Improving a nanobody against oxidation resistance protein 1

The target is oxidation resistance protein 1, with the sequence: FSLCRHVCRIATLHESFSSQVFGALTSCSLHVSDHFYGTGESLLFRFTPRFQCFNWTGDNLYFIKGNNESLAIGAGDGKFGLWLDGDLYQGRTQSCSTYSNEPLAPREDFVVKTLECWAFI

The starting nanobody, numbered sequentially along its chain like the target, is: QVQLVESGGGLVQAGGTLKLSCAASGSISSIDEMAWYRQAPGKQRELVASIDRDGSTYYADSVKGRFTISKDNAENTLYLRMNSLKPEDTAVYYCKANNSYGPRLEEYWGQGTQVTVSS

Backbone model:
């Protein structure tokens, strides 16, 4: 069997203006886990104010954690790069040491308008 | 509520060997990963090696083949055996443990132990 890499795109609505587009490229399929998994062949990205990718820094291995309560991608120092609640309705984005990312959205707390999850075989 | 105490650092000649220890105590049953980090003067702290509770390991490229991470579950002690030491390995070495099962990532750090490799 060949392994495949999954790409997740996360889109949000910005209350004042247009929707903001940002998300993550993961190294493996998303699955339920009570601890972090994945590899450094992953990144966070945003399109606003300009397209940027934030690659793995090598600082830690906090790539993906997802269960019924939340999904987290990237972490460190008590912060998550990209966090979604269990209903995939509300999220939070902060700078984290996994990717040394800037916040992916203009505000740390955001509401999901559209969530797209893509799988590549 | 997790305490980490490092030991085993010191001065060693290039090409030498050291074994670092990190004793863990407190609420340790929920720890899912332990790691060694190091920080040289004027440099950012870097991940050296890690081991999860399944025994899967990771090594930074700069130490792969020379360093070995291991854990004694009965003694709750993390080890780093460092062989073929080089002057660039000179740093303060820190033990880290984390618990990622809850809604927050909890990270615990030791105080560090100095390793100095003379040429």
């Amino acid at each position: 069997f060949s392994l495949c890499r999954h790409v997740c795109r996360i889109a949000t609505l910005h209350e004042s203006f247009s929707s903001q587009v940002f998300g993550a490229l993961t190294s493996c399929s998303l699955h339920v886990s009570d601890h972090f998994y994945g590899t450094g062949e992953s990144l966070l990205f945003r399109f606003t104010p300009r397209f940027q990718c934030f690659n793995w820094t090598g600082d830690n291995l906090y790539f993906i954690k997802g269960n019924n309560e939340s999904l987290a991608i990237g972490a460190g120092d008590g912060k998550f790069g990209l966090w979604l609640d269990g209903d995939l309705y509300q999220g939070r984005t902060q700078s984290c040491s996994t990717y040394s990312n800037e916040p992916l959205a203009p505000r740390e707390d955001f509401v999901v308008k559209t969530l797209e999850c893509w799988a590549f075989i | 509520q997790v305490q980490l105490v490092e030991s085993g650092g010191g001065l060693v000649q290039a090409g030498g060997t050291l074994k670092l220890s990190c004793a863990a105590s407190g609420s340790i049953s929920s720890i899912d990963e332990m790691a060694w980090y190091r920080q040289a003067p004027g440099k950012q702290r870097e991940l050296v090696a890690s081991i999860d509770r399944d025994g899967s390991t990771y090594y930074a490229d700069s130490v792969k083949g020379r360093f070995t991470i291991s854990k004694d579950n009965a003694e709750n002690t993390l080890y780093l055996r460092m062989n073929s030491l080089k002057p660039e390995d000179t740093a303060v070495y820190y033990c880290k443990a984390n618990n990622s099962y809850g809604p927050r990532l909890e990270e615990y750090w030791g105080q560090g132990t100095q390793v100095t490799v003379s040429s």

Every structure and outcome here is a computational prediction, not a laboratory measurement.

Against the starting design, the first parent, L105F gives the parent a large advantage in predicted binding. The nanobody's Leu105, in CDR3, packs against target Tyr62. Phenylalanine keeps the hydrophobic character in a larger, flatter shape, but the variant cannot be placed reliably on the target, so no contacts explain the loss.

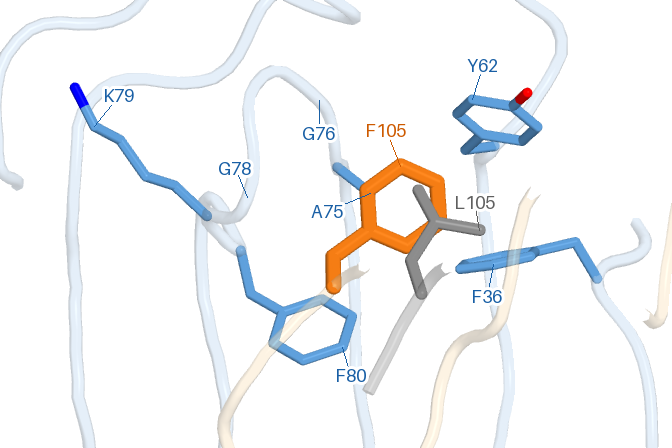
L105F near target Phe36, Tyr62 and Phe80, with the old side chain gray, the new one orange and target residues blue. Here and below, any dashes link polar atoms that lie close in one sampled model; a bond that most other predictions lack is treated as absent in the text.

Variant E33L/K96H/S100A/R104E has a predicted affinity far below the parent's, and no dependable binding geometry. In the parent's CDR3, Lys96 hydrogen-bonds to target Tyr62, while Ser100 lies against target Phe36 and bonds through its backbone to target Lys65. Histidine may lack lysine's reach, and alanine has no hydroxyl. Glu33 in CDR1 and Arg104 in CDR3 make little contact, but no mutation can be singled out.

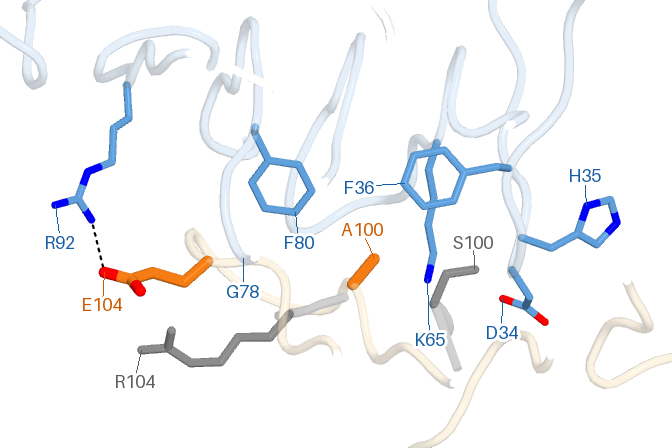
S100A and R104E, with target residues including Phe36, Lys65 and Arg92.

In the Y58W/K96H/S100T/E107Y variant, the modelled interaction is greatly weakened. The parent's Tyr58, in CDR2, rests on target Trp56 and Leu61. Its Glu107, in CDR3, hydrogen-bonds to target Tyr62 and the backbone of target Asp77, despite that residue's like charge. Tyrosine would remove the repulsion but could disturb the bonds. With Lys96 and Ser100 also replaced and the binding mode uncertain, the cause stays open.

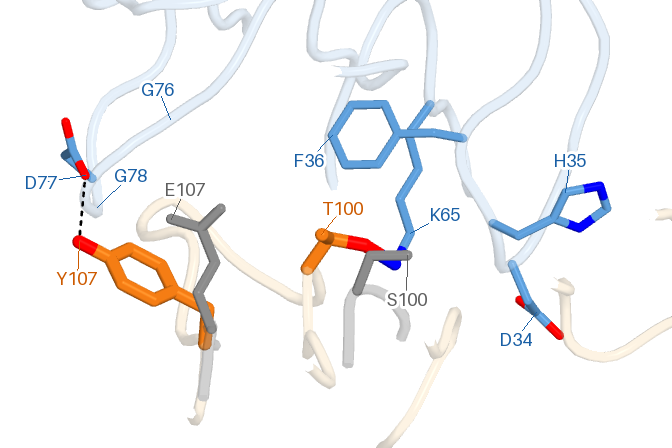
E107Y and S100T, with target residues including Phe36, Lys65 and Asp77.

Between S100R and the parent, predicted binding strongly favors the parent. The variant has no well-defined position on the target. The nanobody's small Ser100 sits by target Phe36 and Lys65, where arginine probably brings both too much bulk and an unwelcome positive charge.

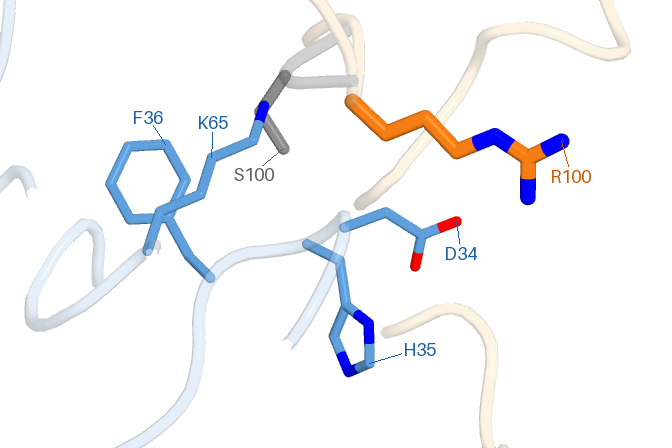
S100R beside target Asp34, His35, Phe36 and Lys65.

Variant D52N roughly matches the parent in predicted affinity. This CDR2 position makes no consistent target contact as either acid or amide, so its charge seems to matter little. The nanobody's Leu105 picks up a contact with target Ala75, without evident benefit, and the parent stays.

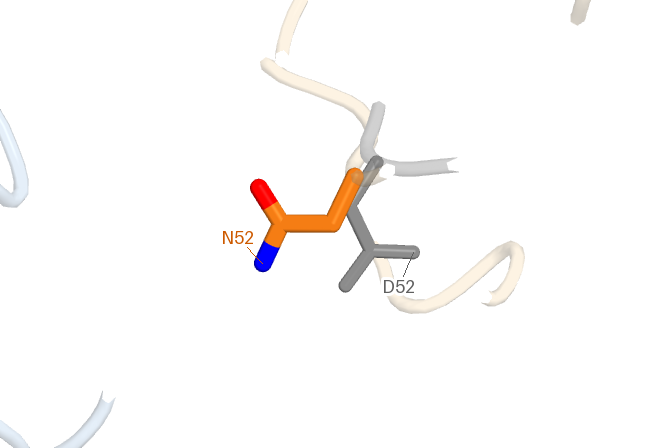
D52N, with no target residue close enough to be drawn.

In the D32T variant, the computed interaction is much weaker, and no reliable complex forms in the model. The nanobody's Asp32, in CDR1, packs against target His35. Threonine is uncharged and branches next to the backbone, so the result suggests that this site needs aspartate's charge or shape.

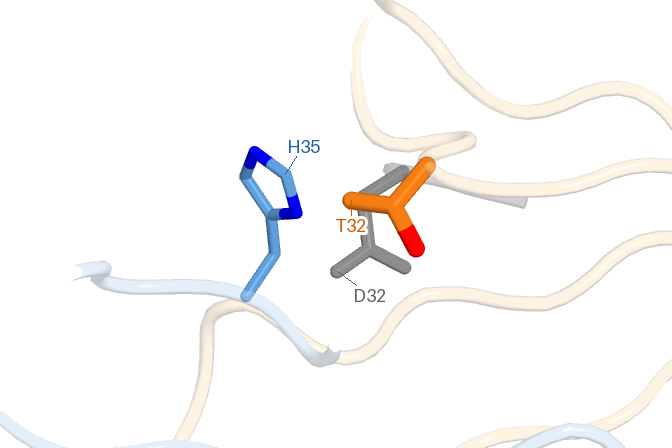
D32T beside target His35.

For E33Y/G102K, predicted binding is far better in the parent. The nanobody's Glu33 only grazes target Leu61 and Tyr62, while its Gly102, in CDR3, makes a backbone hydrogen bond to target Lys65. Both replacements add bulk, and a lysine might repel Lys65, but the variant's placement is too uncertain to separate their effects.

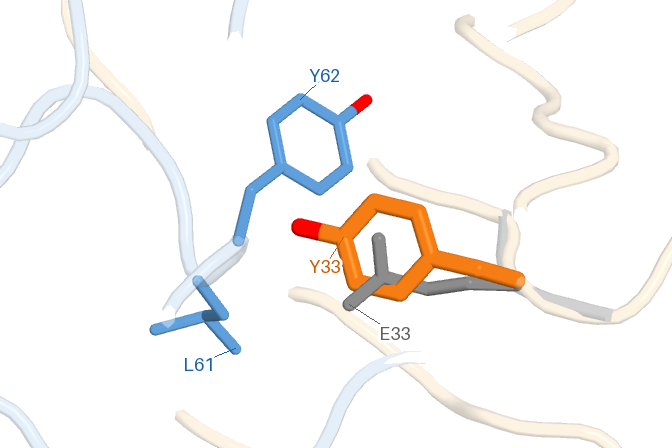
E33Y, overlaid on the parent's pose, near target Leu61 and Tyr62.

Variant Y58V/Y101L/L105F/E107M falls sharply in predicted affinity and yields no trustworthy contacts. It strips the nanobody of the Tyr58 ring on target Trp56 and Leu61, the Tyr101 ring on target Asp34 and His35, and the hydrogen-bonding carboxylate of Glu107. Any of these could matter, and L105F was already unfavorable in this parent.

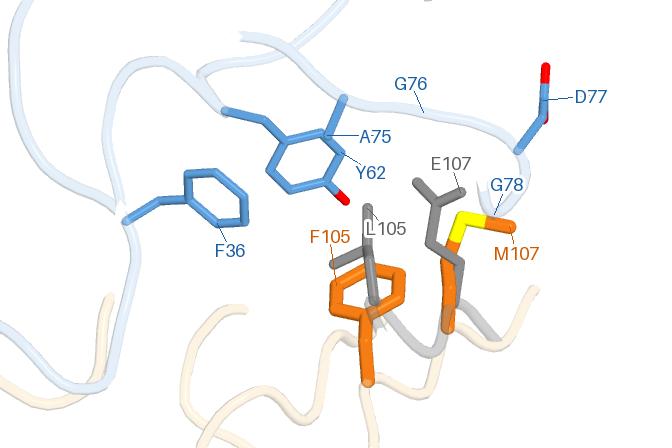
E107M and L105F, overlaid on the parent's pose, near target Phe36, Tyr62 and Asp77.

In the Y58H/K96N/P103K/E107H variant, the interaction is predicted to weaken severely, leaving the binding mode unresolved. The nanobody's Lys96 and Glu107 both hydrogen-bond to target Tyr62, and their shorter replacements may not reach it. The smaller ring at position 58 and the new charge at Pro103, which only brushes target Phe80, could also contribute.

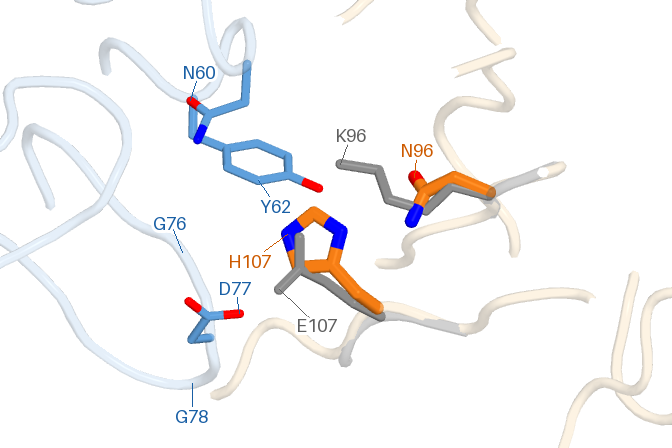
E107H and K96N, overlaid on the parent's pose, near target Asn60, Tyr62 and Asp77.

G102R leaves the parent far ahead in predicted binding, with no credible placement for the variant. The nanobody's Gly102 engages target Lys65 through its backbone. Glycine allows backbone angles that other residues resist, so a side chain here may distort CDR3, which would also fit the earlier variant containing G102K.

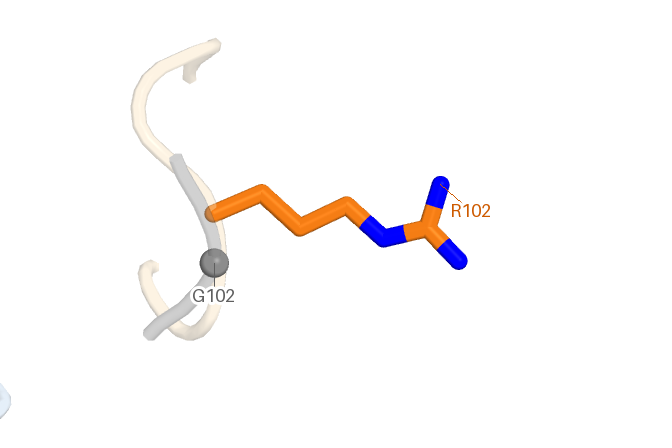
G102R, with no target residue close enough to be drawn.

Variant P103E has a higher predicted affinity than the parent. Where the nanobody's proline only skimmed target Phe80, glutamate packs against target Glu69, and Ser100 gains packing against target Lys65. Two neighboring acids would ordinarily repel, so the contacts do not readily explain the gain. Removing proline's constraint may let CDR3 settle better. P103E becomes the parent.

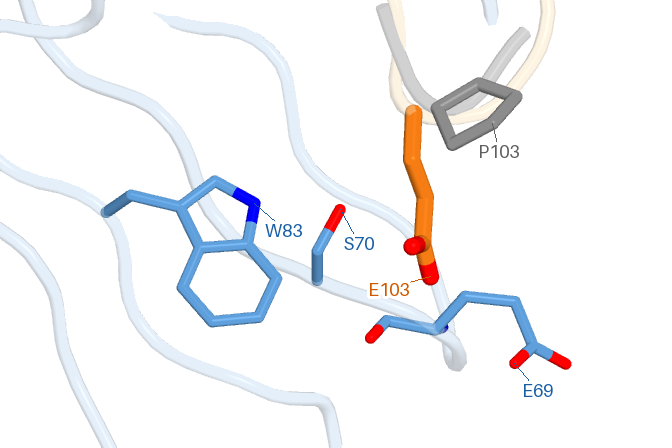
P103E near target Glu69, Ser70 and Trp83.

In the D52N/Y58W/N99R/L105F variant, the modelled interaction is strengthened. The nanobody's Leu105 had packed on target Tyr62, Ala75 and Gly76. Phe105 keeps these and adds Phe36, Gly78 and Phe80, a hydrophobic, partly aromatic patch well suited to a flat ring. Asn52 now meets target His35, Trp58 keeps target Leu61 but leaves Trp56, and Arg99 has no lasting contact.

Other nanobody residues shift too. Asp32 forms a salt bridge with target Lys65, and Asp54 reaches target His35. Ser100 trades its packing on target Phe36 and Lys65 for a side-chain hydrogen bond to Lys65, while Gly102 loses its bond to that lysine. No single mutation can take the credit, but L105F, so costly alone in the starting design, evidently depends on its context. All four are carried forward.

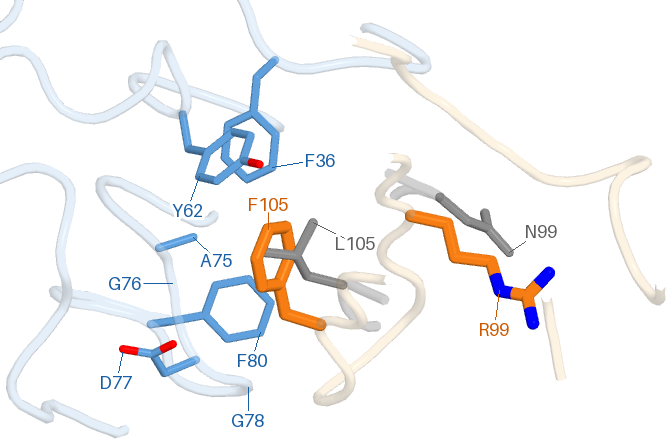
L105F and N99R, with target residues including Phe36, Tyr62 and Phe80.

Between S100I and this new parent, predicted binding lies heavily with the parent. The nanobody's Ser100 hydrogen-bonds to target Lys65 through both backbone and side chain. Isoleucine packs against target Phe36, Lys65 and Phe80 but makes neither bond, and Gly102 loses a backbone bond it now makes to target Trp83. Extra hydrophobic contact apparently cannot replace a small, polar fit.

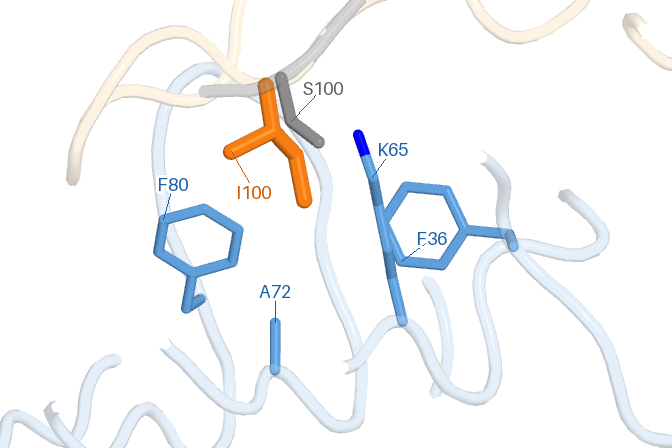
S100I among target Phe36, Lys65, Ala72 and Phe80.

Variant N52D is about level with the parent in predicted affinity. The restored aspartate still packs on target His35 and adds a hydrogen bond to it. The nanobody's Arg53 gains contact with target Asp34 and His35, but its Asp54 comes close to the like-charged Asp34. These changes may cancel, and Asn52 is retained.

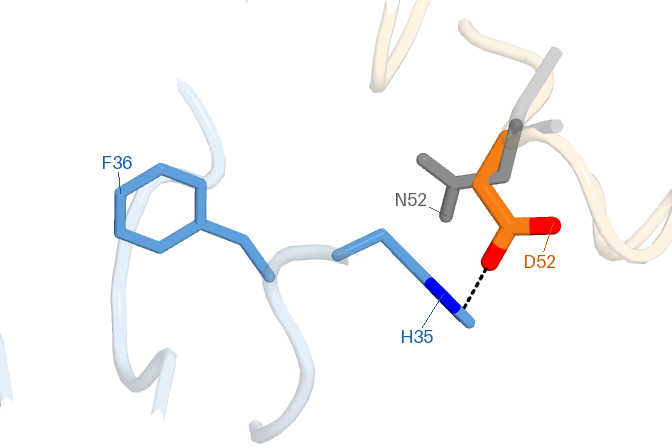
N52D beside target His35 and Phe36.

In the D32W/E33Q/W58E/F105Y variant, the predicted interaction is drastically weakened and its geometry is unreliable. The nanobody gives up the Asp32 salt bridge to target Lys65, puts a charge where Trp58 covered hydrophobic target Leu61, and adds a hydroxyl to the closely packed Phe105. Each is a plausible liability, though none is isolated, and the peripheral Glu33 changes as well.

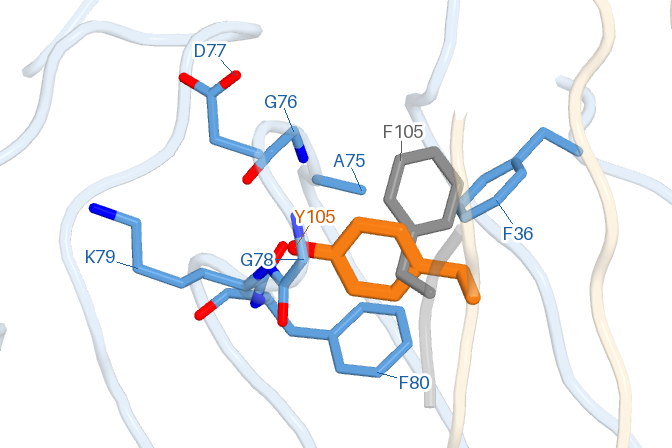
F105Y, overlaid on the parent's pose, near target Phe36, Ala75 and Phe80.

For D32G/S100N/G102N/F105N, the parent holds a wide advantage in predicted binding, and the variant finds no settled position. The nanobody residues replaced are Asp32 and Ser100, which hold target Lys65, Gly102, which bonds to target Trp83, and Phe105, which covers the patch around target Phe80. Small polar asparagine is a poor substitute for that ring, but the loss may have several sources.

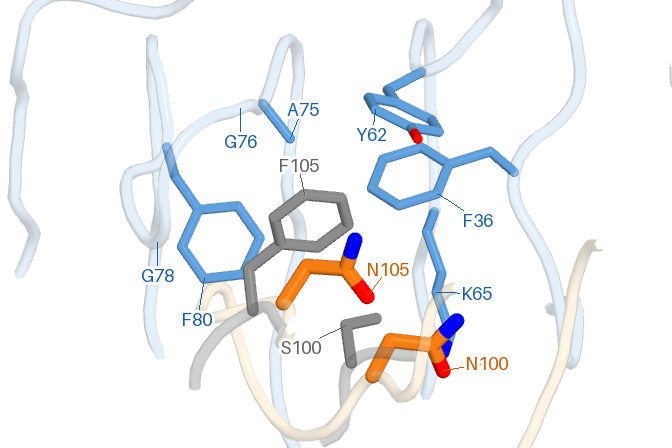
F105N and S100N, overlaid on the parent's pose, near target Phe36, Lys65 and Phe80.

Variant E33T/D54G improves on the parent's predicted affinity. Thr33 only grazes target Tyr62, and Gly54, in CDR2, largely gives up the aspartate's contact with target His35. The nanobody's Asp32 gains a hydrogen bond to the backbone of target Phe36, and its Arg53 packs on His35. Its Asn98 loses a bond to target Tyr62, and Ser100 leaves target Phe80. Trimming two acidic side chains may let their neighbors approach the target loop bearing Asp34, although their separate effects are unknown. This variant becomes the parent.

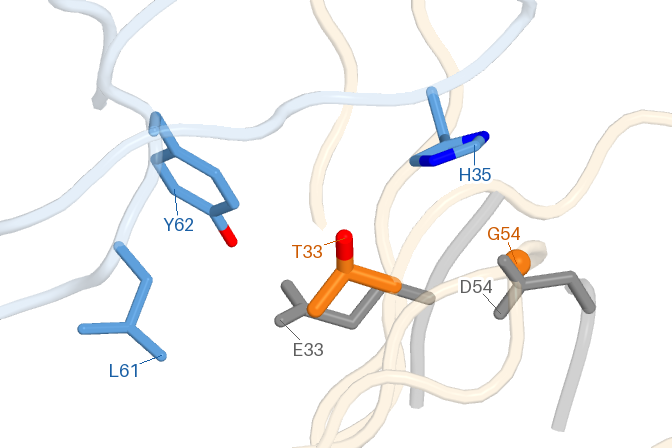
E33T and D54G near target His35, Leu61 and Tyr62.

In the D32S/N52K variant, the computed interaction is far weaker, with no dependable structure. In the parent, Asp32 and Asn52 each pack on target His35 and hydrogen-bond to the backbone of target Phe36. Serine cannot keep the Asp32 salt bridge to target Lys65, and a long, positive lysine may fit poorly at position 52. Either could be responsible.

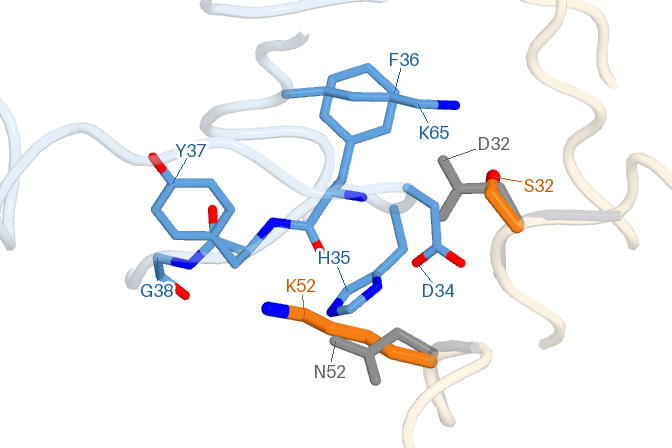
N52K and D32S, overlaid on the parent's pose, near target His35, Phe36 and Lys65.

D32I/E103Y also leaves predicted binding strongly in the parent's favor, and the variant cannot be positioned with confidence. Isoleucine can make neither the salt bridge nor the side-chain hydrogen bond of the nanobody's Asp32. Tyrosine adds bulk where Glu103 now rests on target Trp83. The two effects are not separated, but the result agrees with every other replacement of Asp32.

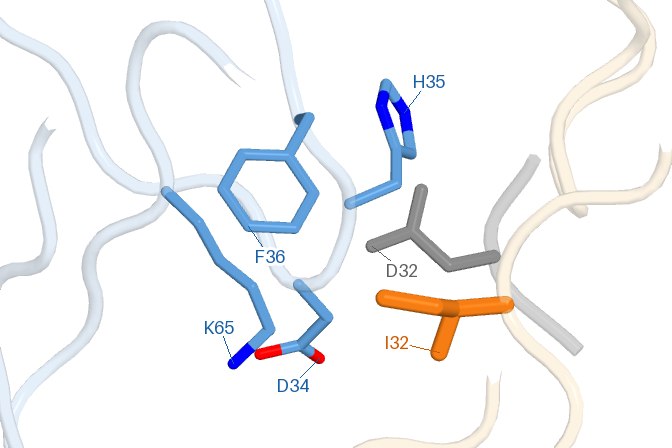
D32I beside target Asp34, His35, Phe36 and Lys65.

The best design carries E33T/D52N/D54G/Y58W/N99R/P103E/L105F. It is predicted to bind far better than the starting nanobody, through a confidently modelled interface, and its sequence is: QVQLVESGGGLVQAGGTLKLSCAASGSISSIDTMAWYRQAPGKQRELVASINRGGSTWYADSVKGRFTISKDNAENTLYLRMNSLKPEDTAVYYCKANRSYGERFEEYWGQGTQVTVSS

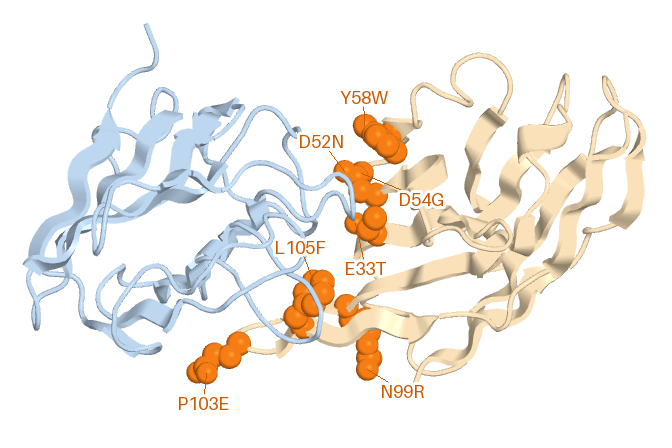
The final complex, with the target pale blue, the nanobody pale orange and side chains that differ from the start as orange spheres.

The predictions favor a nanobody that holds target Lys65 with an aspartate at position 32 and a small, hydrogen-bonding serine at 100. Glycine is preferred at 102, where the backbone bonds to target Trp83, and glutamate is preferred over proline at 103. The patch formed by target Phe36, Tyr62, Ala75, Gly76, Gly78 and Phe80 accommodates phenylalanine at 105, though that ring is favorable only in company with other mutations.

Target Tyr62 is hydrogen-bonded by the nanobody's Lys96 and Glu107, and target Trp56 and Leu61 are covered by an aromatic residue at 58, although none of these positions was changed alone. In the framework, Tyr37 bonds to the backbone of target Asp59, and Leu47 packs on target Asn60 and Leu61. Near target Asp34 and His35, the models favor asparagine or aspartate at 52 and the smaller, neutral pair Thr33 and Gly54, with Arg53 forming a salt bridge to Asp34. They argue against replacing Asp32, placing bulky or positive side chains at 100 or 102, and trading the hydrogen bonds to Lys65 for hydrophobic contact.